# Substitutions in a nanobody designed against D,D-heptose 1,7-bisphosphate phosphatase

Target, bacterial D,D-heptose 1,7-bisphosphate phosphatase: MIQKPKPAAFLDRDGILNHDHGYVHRHEDIVWVDGAKDAVRLLVETGHRIFVVTNQAGIARGLYDEAQLRALHAWMGAEIAAAGGRIDAFYHCPHHPDAGESPYTRECQCRKPAPGMLRAAIAAYPIDTARSFLVGDRETDIQAARAAGVRGHLFAGGDLHAFVARILARNASGAACQSPARG

Starting nanobody (VHH): EVQLLESGGGEVQPGGSLRLSCAASGSVSSSDPMSWYRQAPGKQREWVSTITDGGVAIYAESVKGRFTISRDNAKNTLYLQMSSLRAEDTAVYYCARHPVTGGIMNIGDPYWGQGTLVTVKP

Backbone model:
Amino acid sequence: MIQKPKPAAFLDRDGILNHDHGYVHRHEDIVWVDGAKDAVRLLVETGHRIFVVTNQAGIARGLYDEAQLRALHAWMGAEIAAAGGRIDAFYHCPHHPDAGESPYTRECQCRKPAPGMLRAAIAAYPIDTARSFLVGDRETDIQAARAAGVRGHLFAGGDLHAFVARILARNASGAACQSPARG
Amino acid sequence: EVQLLESGGGEVQPGGSLRLSCAASGSVSSSDPMSWYRQAPGKQREWVSTITDGGVAIYAESVKGRFTISRDNAKNTLYLQMSSLRAEDTAVYYCARHPVTGGIMNIGDPYWGQGTLVTVKP
Repeated sequence: MIQKPKPAAFLDRDGILNHDHGYVHRHEDIVWVDGAKDAVRLLVETGHRIFVVTNQAGIARGLYDEAQLRALHAWMGAEIAAAGGRIDAFYHCPHHPDAGESPYTRECQCRKPAPGMLRAAIAAYPIDTARSFLVGDRETDIQAARAAGVRGHLFAGGDLHAFVARILARNASGAACQSPARG
Repeated sequence: EVQLLESGGGEVQPGGSLRLSCAASGSVSSSDPMSWYRQAPGKQREWVSTITDGGVAIYAESVKGRFTISRDNAKNTLYLQMSSLRAEDTAVYYCARHPVTGGIMNIGDPYWGQGTLVTVKP
């Protein structure tokens, strides 16, 4: 059975789900952005697939490893699930072009602003890209979204739930305006 | 197809101990994080603990210090050693396995077991 494509929300991690205070890699150090868990719940309730797409150059810099990151992301997914949300998958880029003699030091297609993580999700899941969007706190997030054909929204702080609710309200109004037969 | 089977549940007095097991069959990766969840009557399912392929274990605050998660990758088996059990620990305990493919971790679509009942009685 072919699953019907659903809109996706692509969320940055640092600065969007949790406050960014530098190379956050332990669950004890997570400070959730206001409304973050509620925002993810709202996205689930409104029929979205939800993906985290995050640059994690701390791995290239040797500050933590892939297993530590997976433990953190498992914990974050569990906290979101307890609040009624769901993350379908976490995508991360462990690379950086200027991280010394690490096996992760390289140019790549997954590090934002390159669109590789978004494209990987779009290839792996039935996603309606026209109704999909990214939320990020940096221009590199918006550039990655654009390169993947996904609309980007820049979050400048405050309550993430309120921010996402405004995006969803605009998308509903935009869909009504886009109907050619609408009087 | 991956199948998960929990065992080791039962009735125990307050302060007692139980060891839960979750055996996996089918094609599973040693890279997959593995978790325990529980669901008490009338409540939503809640996370208990996760262990990664590197042996990093994390716990819900309600069980920290009393429960120990471990895994045996050679046997494809996950364990939960529970001690100092309380009435609040009464629940059906579920094993979950989070597939990792190409460095992508699928949290929202784990494999689930059928559950094993733990009852803590006076």

The target site comprises a helical face running from E66 to A78, a strand from A89 to H92, and the flanking loop residues R86 to D88, P94 and H95. Target H27, Y104 and Y125 complete it. Numbering is sequential along each chain and follows no antibody scheme.

All structures and effects on binding are computed rather than measured. Each mutant carries one new binder substitution and is compared with the running best, initially the starting nanobody, which has no reliably predicted position on the target.

## G108->E

Binder G108 lies in CDR3 and has no assignable contacts in the starting design. With G108->E, the binder is predicted to bind the target less tightly. The mutant cannot be placed reliably either, so no contact explains the result. Glycine stays.

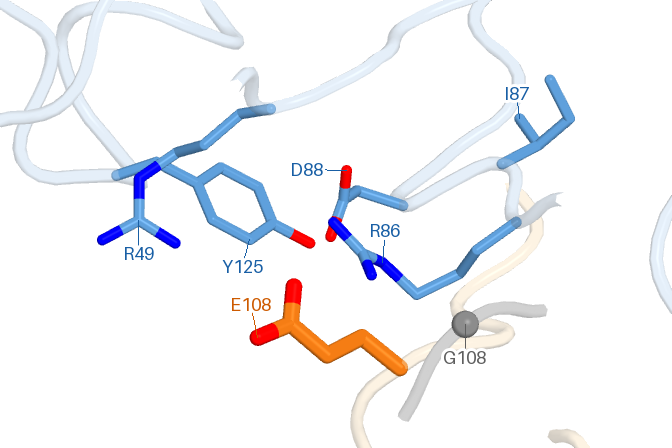
G108->E, with the old residue in gray, the new side chain in orange, and target R49, R86, I87, D88 and Y125 in blue. The close-ups each come from a single predicted structure, whose polar contacts are dashed; the discussion ignores those that don't recur across predictions.

## G108->L

The same glycine, still without known partners, becomes a hydrophobic leucine. Computationally, this mutant binds unfavorably compared with the running best. Its placement remains uncertain, leaving the cause open, and the starting design is retained.

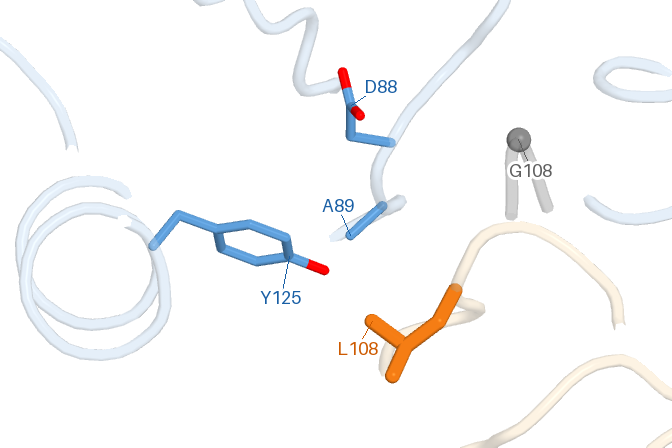
G108->L, with the two binders overlaid near target D88, A89 and Y125.

## M105->L

Binder M105, also in CDR3 and without defined contacts, becomes leucine. With M105->L applied, predicted binding is greatly enhanced, and the mutant becomes the running best.

The nanobody now adopts a well-defined pose. L105 rests against target H73 and F90, bridging helix and strand, and its backbone hydrogen-bonds to that of F90. Leucine is branched and less flexible than methionine, which may help settle a loop that has little other support.

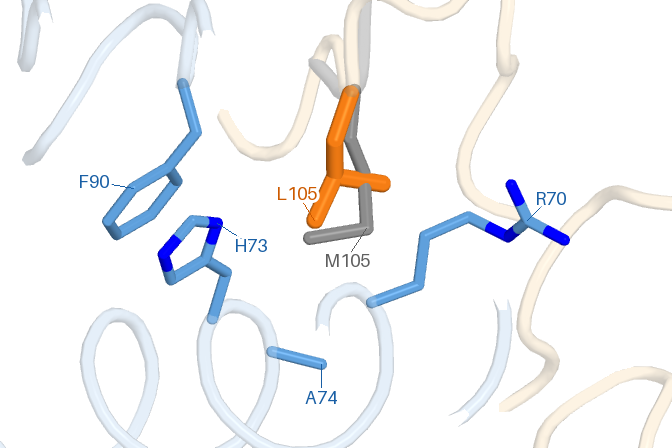
M105->L beside target R70, H73, A74 and F90.

## G108->A

In this pose, binder G108 forms main-chain hydrogen bonds with target I87 and D88. Alanine adds only a methyl group. The prediction for G108->A is a large setback, and it is not kept.

A108 touches target R86 and D88 and retains the bond to I87, but the bond to D88 disappears, as does the packing of binder L105 against target F90. A side chain here probably disturbs how the CDR3 backbone lies along the target.

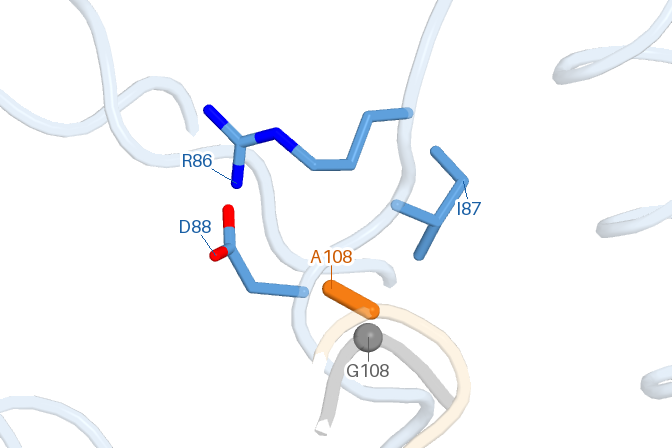
G108->A beside target R86, I87 and D88.

## G54->K

Binder G54, in CDR2, only grazes target A67. With G54->K, the modelled binder appears to bind far less tightly, so glycine stays. The lysine makes the same marginal contact, and the contacts do not account for the loss.

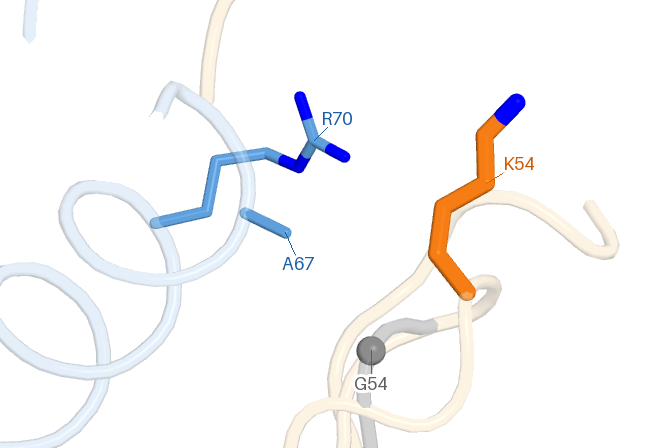
G54->K near target A67 and R70.

## G103->I

Binder G103, in CDR3, lies just within reach of target H92. Computationally, the binder carrying G103->I compares very unfavorably with the running best and is discarded. It no longer has a dependable pose. Isoleucine branches next to the backbone and may fit this part of the loop poorly, although no contacts are available to support that idea.

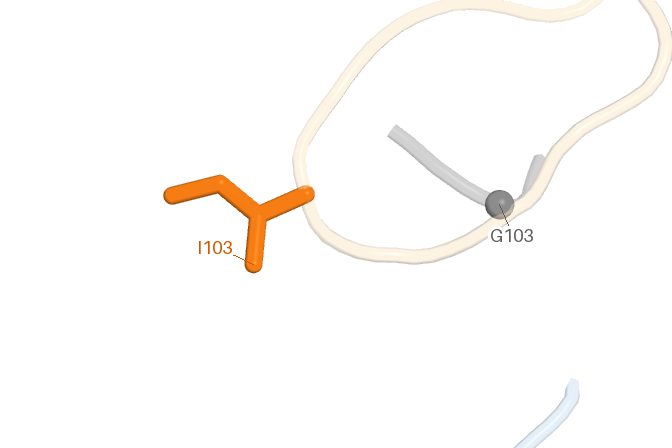
G103->I, with the mutant overlaid on the earlier pose and no target residue close enough to be drawn.

## D53->Y

Binder D53, in CDR2, forms a salt bridge with target R70. With D53->Y applied, binding is expected to be sharply reduced, and aspartate is retained.

The tyrosine finds no stable partner. The backbone of binder G103 gains a hydrogen bond to target R70, but this apparently cannot replace the pairing of a carboxylate with the positively charged arginine.

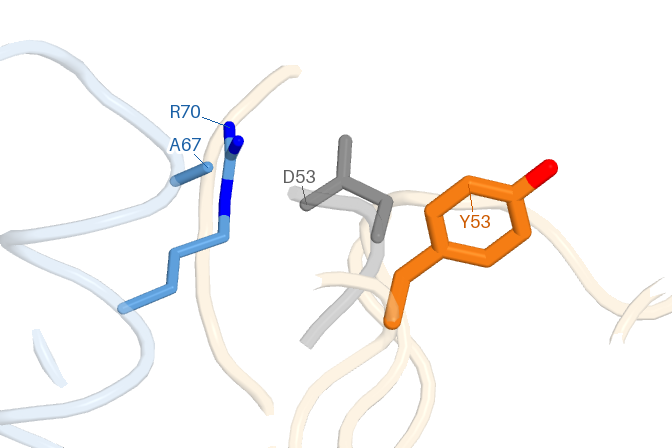
D53->Y near target A67 and R70.

## G103->Y

Binder G103, with its faint contact to target H92, now becomes tyrosine. The computed outcome is an improvement, and G103->Y joins M105->L in the running best.

Y103 lies against target E66, H92, P94 and H95. Its backbone hydrogen-bonds with H92, including a main-chain pairing, and it also forms a hydrogen bond to H95. Unlike isoleucine, tyrosine is unbranched at its first side-chain carbon. This may let the backbone approach the strand while the flat ring covers the neighboring loop.

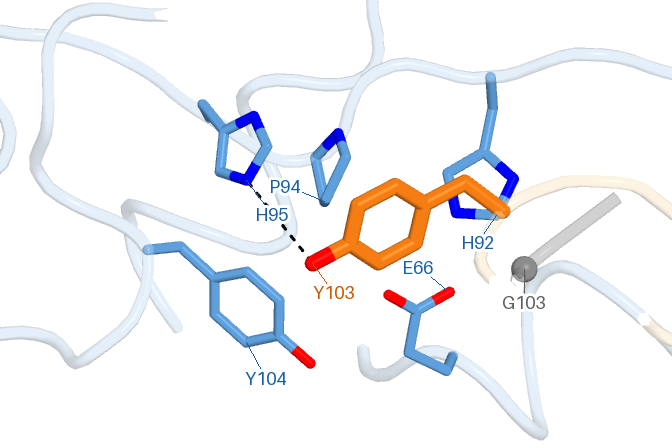
G103->Y among target E66, H92, P94, H95 and Y104.

## D53->I

Binder D53 still pairs with target R70 in the updated design. With D53->I, the binder is predicted to bind much less tightly, and the substitution is dropped. The mutant cannot be positioned with confidence. Since both an aromatic and an aliphatic replacement fare badly, loss of the negative charge is the likely common cause.

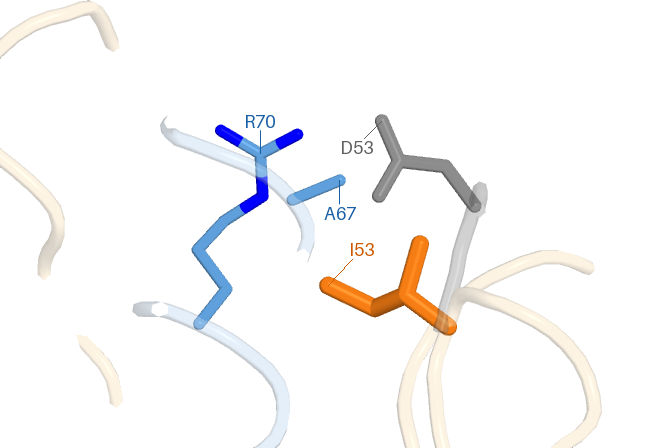
D53->I near target A67 and R70.

## T52->N

Binder T52, in CDR2, sits against A71 on the target helix. Computationally, the T52->N mutant binds far less favorably than the running best, so threonine stays. The pose becomes uncertain. Asparagine is more polar and lacks threonine's methyl group, which plausibly makes it a poorer match for a small nonpolar surface.

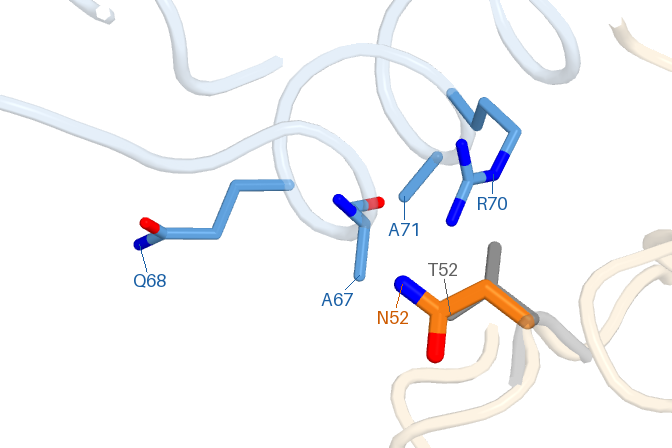
T52->N overlaid on the earlier pose, with target A67, Q68, R70 and A71.

## P33->V

Binder P33, in CDR1, contacts target R70. With P33->V applied, predicted binding is enhanced, and the substitution is carried forward alongside Y103 and L105.

V33 keeps the same partner, and the gains appear elsewhere. Binder V56 meets target A67, the backbone of binder G102 hydrogen-bonds to target R70, and binder L105 reaches target A74. Removing the rigid proline ring may let the loops seat more closely on the helix.

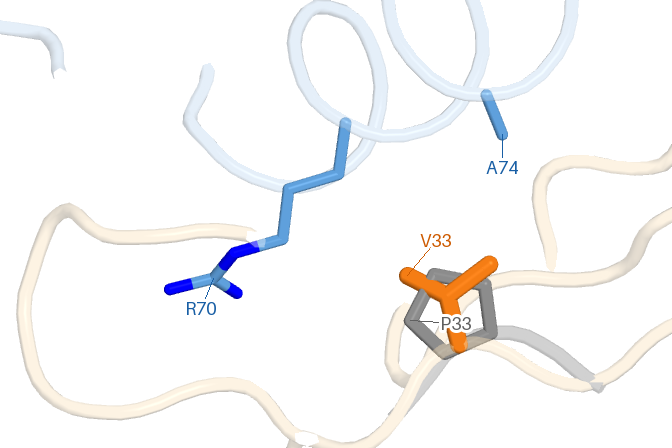
P33->V near target R70 and A74.

## G54->K with V33 and Y103 present

Binder G54 still only brushes target A67, and lysine is introduced again. The prediction for G54->K is a roughly neutral change, and the running best is unchanged.

K54 now packs against target A67, while binder V56 loses contact with target A71, so gain and loss may cancel. The contrast with the earlier large penalty suggests that the cost of this substitution depends on the surrounding sequence.

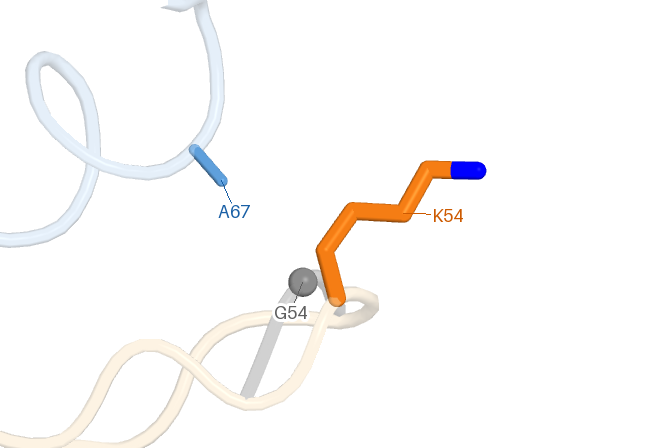
G54->K beside target A67.

## M34->L

Binder M34, in CDR1, makes no persistent contact with the target. With M34->L, the modelled binder appears to bind about as tightly, and methionine is kept. Leucine does not engage the target either. This position usually faces the nanobody core, where a conservative hydrophobic exchange could leave the interface undisturbed.

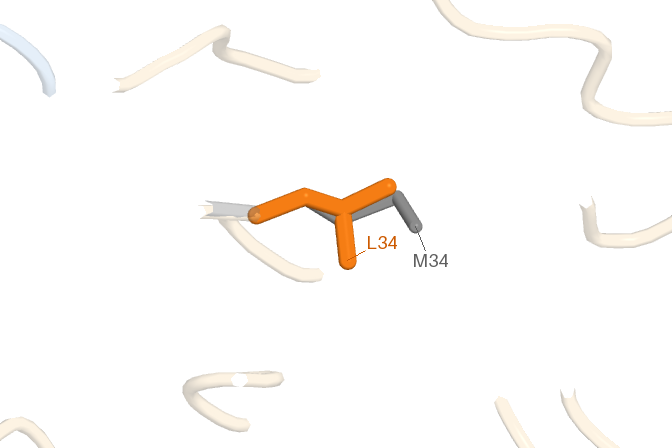
M34->L, with no target residue near enough to be shown.

## L105->N

Binder L105 nestles against target H73, A74 and F90 and pairs with the F90 backbone. Computationally, the binder carrying L105->N binds much less favorably than the running best and is set aside.

The pose shifts: N105 hydrogen-bonds to target E66 and both touches H92 and pairs with its backbone. Binder Y37 and I104 meet target A78 and A120, respectively, and binder K64 forms a salt bridge with target E28. Meanwhile, binder T52 loses target R70, and binder V56 loses target Q68 and A71. Asparagine resembles leucine in size, so its polarity is probably what suits the original, largely nonpolar patch so poorly.

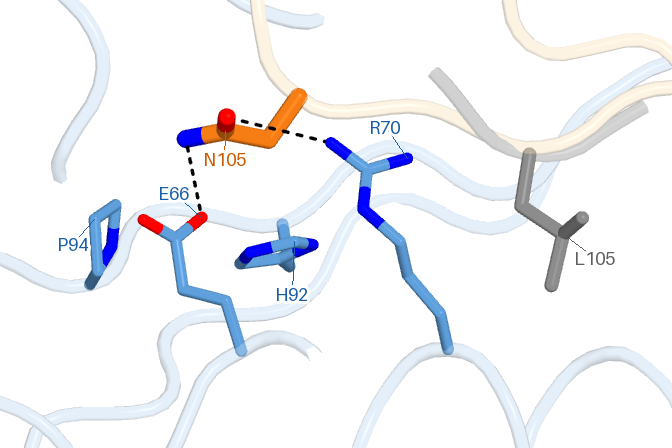
L105->N, with the old binder overlaid on the new pose beside target E66, R70, H92 and P94.

## V100->F

Binder V100, in CDR3, leans on target R70. With V100->F applied, binding is expected to be greatly reduced, and valine stays.

F100 keeps that contact and adds target H92, but binder T52, V56 and I58 lose target A67, Q68 and H27, respectively. The larger ring may wedge CDR2 away, so that a local gain costs contacts elsewhere.

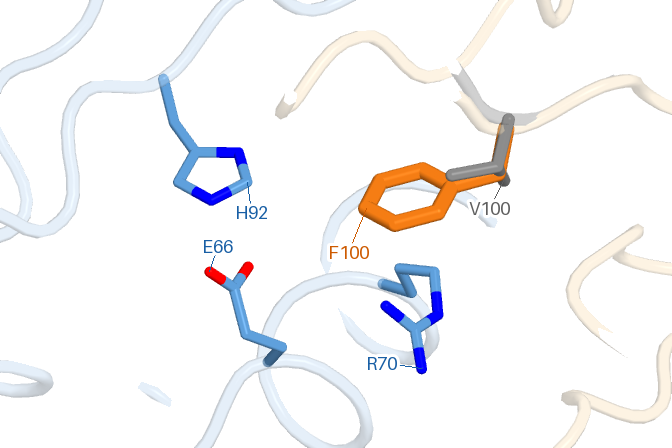
V100->F near target E66, R70 and H92.

## N106->M

Binder N106, in CDR3, hydrogen-bonds to target Y125. The computed outcome for N106->M is essentially neutral, and it is not adopted. Methionine loses the bond and only skims target D88, A89 and Y125. The hydrogen bond therefore seems to contribute little, perhaps because water can satisfy the same groups.

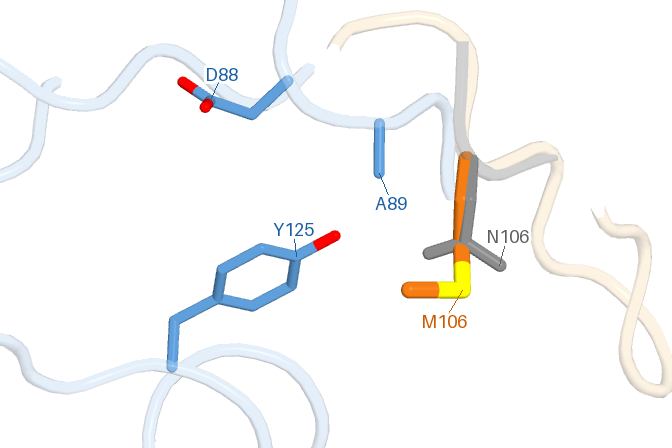
N106->M near target D88, A89 and Y125.

## L105->M

Binder L105, in contact with target H73, A74 and F90, reverts to the starting residue. With L105->M, the binder is predicted to bind about as tightly, and leucine remains in the running best.

M105 preserves the backbone bond to target F90 and lies against R70, H73 and A74. Leucine's large early advantage is thus absent here. One interpretation is that binder V33 and Y103 now support the pose well enough for either hydrophobic residue to serve.

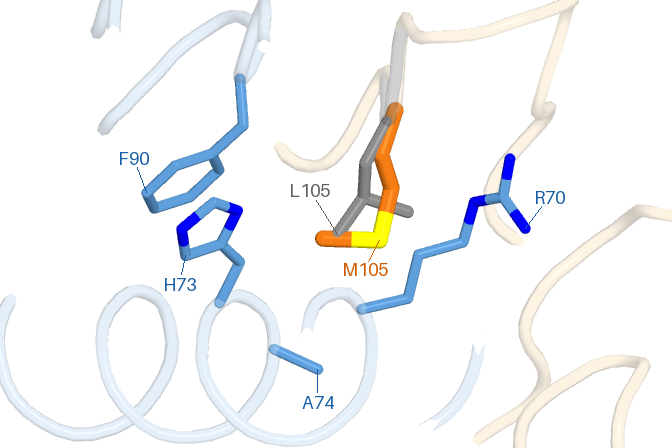
L105->M beside target R70, H73, A74 and F90.

## G108->V

Binder G108 retains its main-chain bonds to target I87 and D88. Computationally, the G108->V mutant binds unfavorably compared with the running best and is not kept.

V108 touches target R86 and D88 and keeps only the bond to D88. Binder L105 loses its packing against target F90, and binder I107 loses target A74. As with alanine, the added side chain probably displaces the neighboring stretch of CDR3.

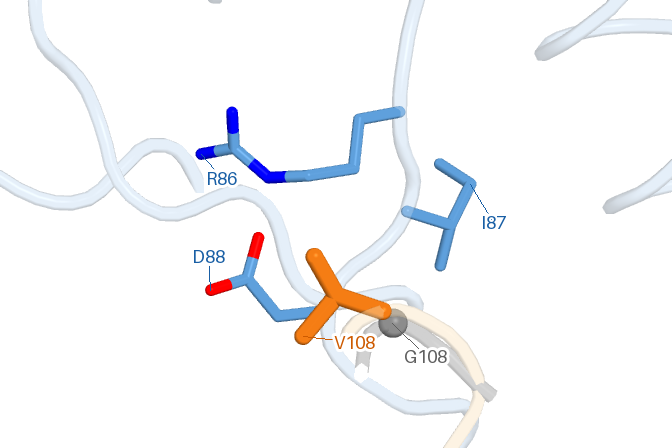
G108->V beside target R86, I87 and D88.

## P33->V, G103->Y and M105->L together

The overall best design carries these three substitutions. It has a confidently modelled interface and is predicted to bind far better than the starting nanobody.

Final sequence: EVQLLESGGGEVQPGGSLRLSCAASGSVSSSDVMSWYRQAPGKQREWVSTITDGGVAIYAESVKGRFTISRDNAKNTLYLQMSSLRAEDTAVYYCARHPVTGYILNIGDPYWGQGTLVTVKP

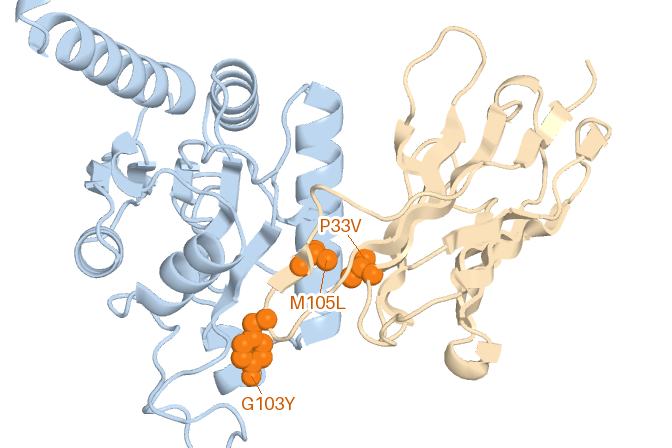
The final complex, with the target in pale blue, the binder in pale orange, and the side chains from P33->V, G103->Y and M105->L as orange spheres.

The predictions favor a CDR3 whose backbone runs along the target strand and adjoining loop. Binder Y103 pairs with target H92, L105 with F90, I107 with D88, and G108 with I87 and D88. Within this binder segment, they favor tyrosine at 103, glycine at 108 and a hydrophobic residue at 105, where leucine is the safer choice and methionine serves once V33 and Y103 are present.

On the helix, the models favor surrounding target R70 with a negative charge from binder D53 and compact side chains from V33, T52 and V100. Binder W47, V56 and I58 add hydrophobic cover along the helix, although no substitution tests them.

Binder positions 34 and 106 tolerate the replacements tried without predicted gain, and lysine at 54 is neutral at best. The predictions argue against removing the charge at 53, placing asparagine at 52 or 105, introducing isoleucine at 103 or phenylalanine at 100, and adding a side chain at 108.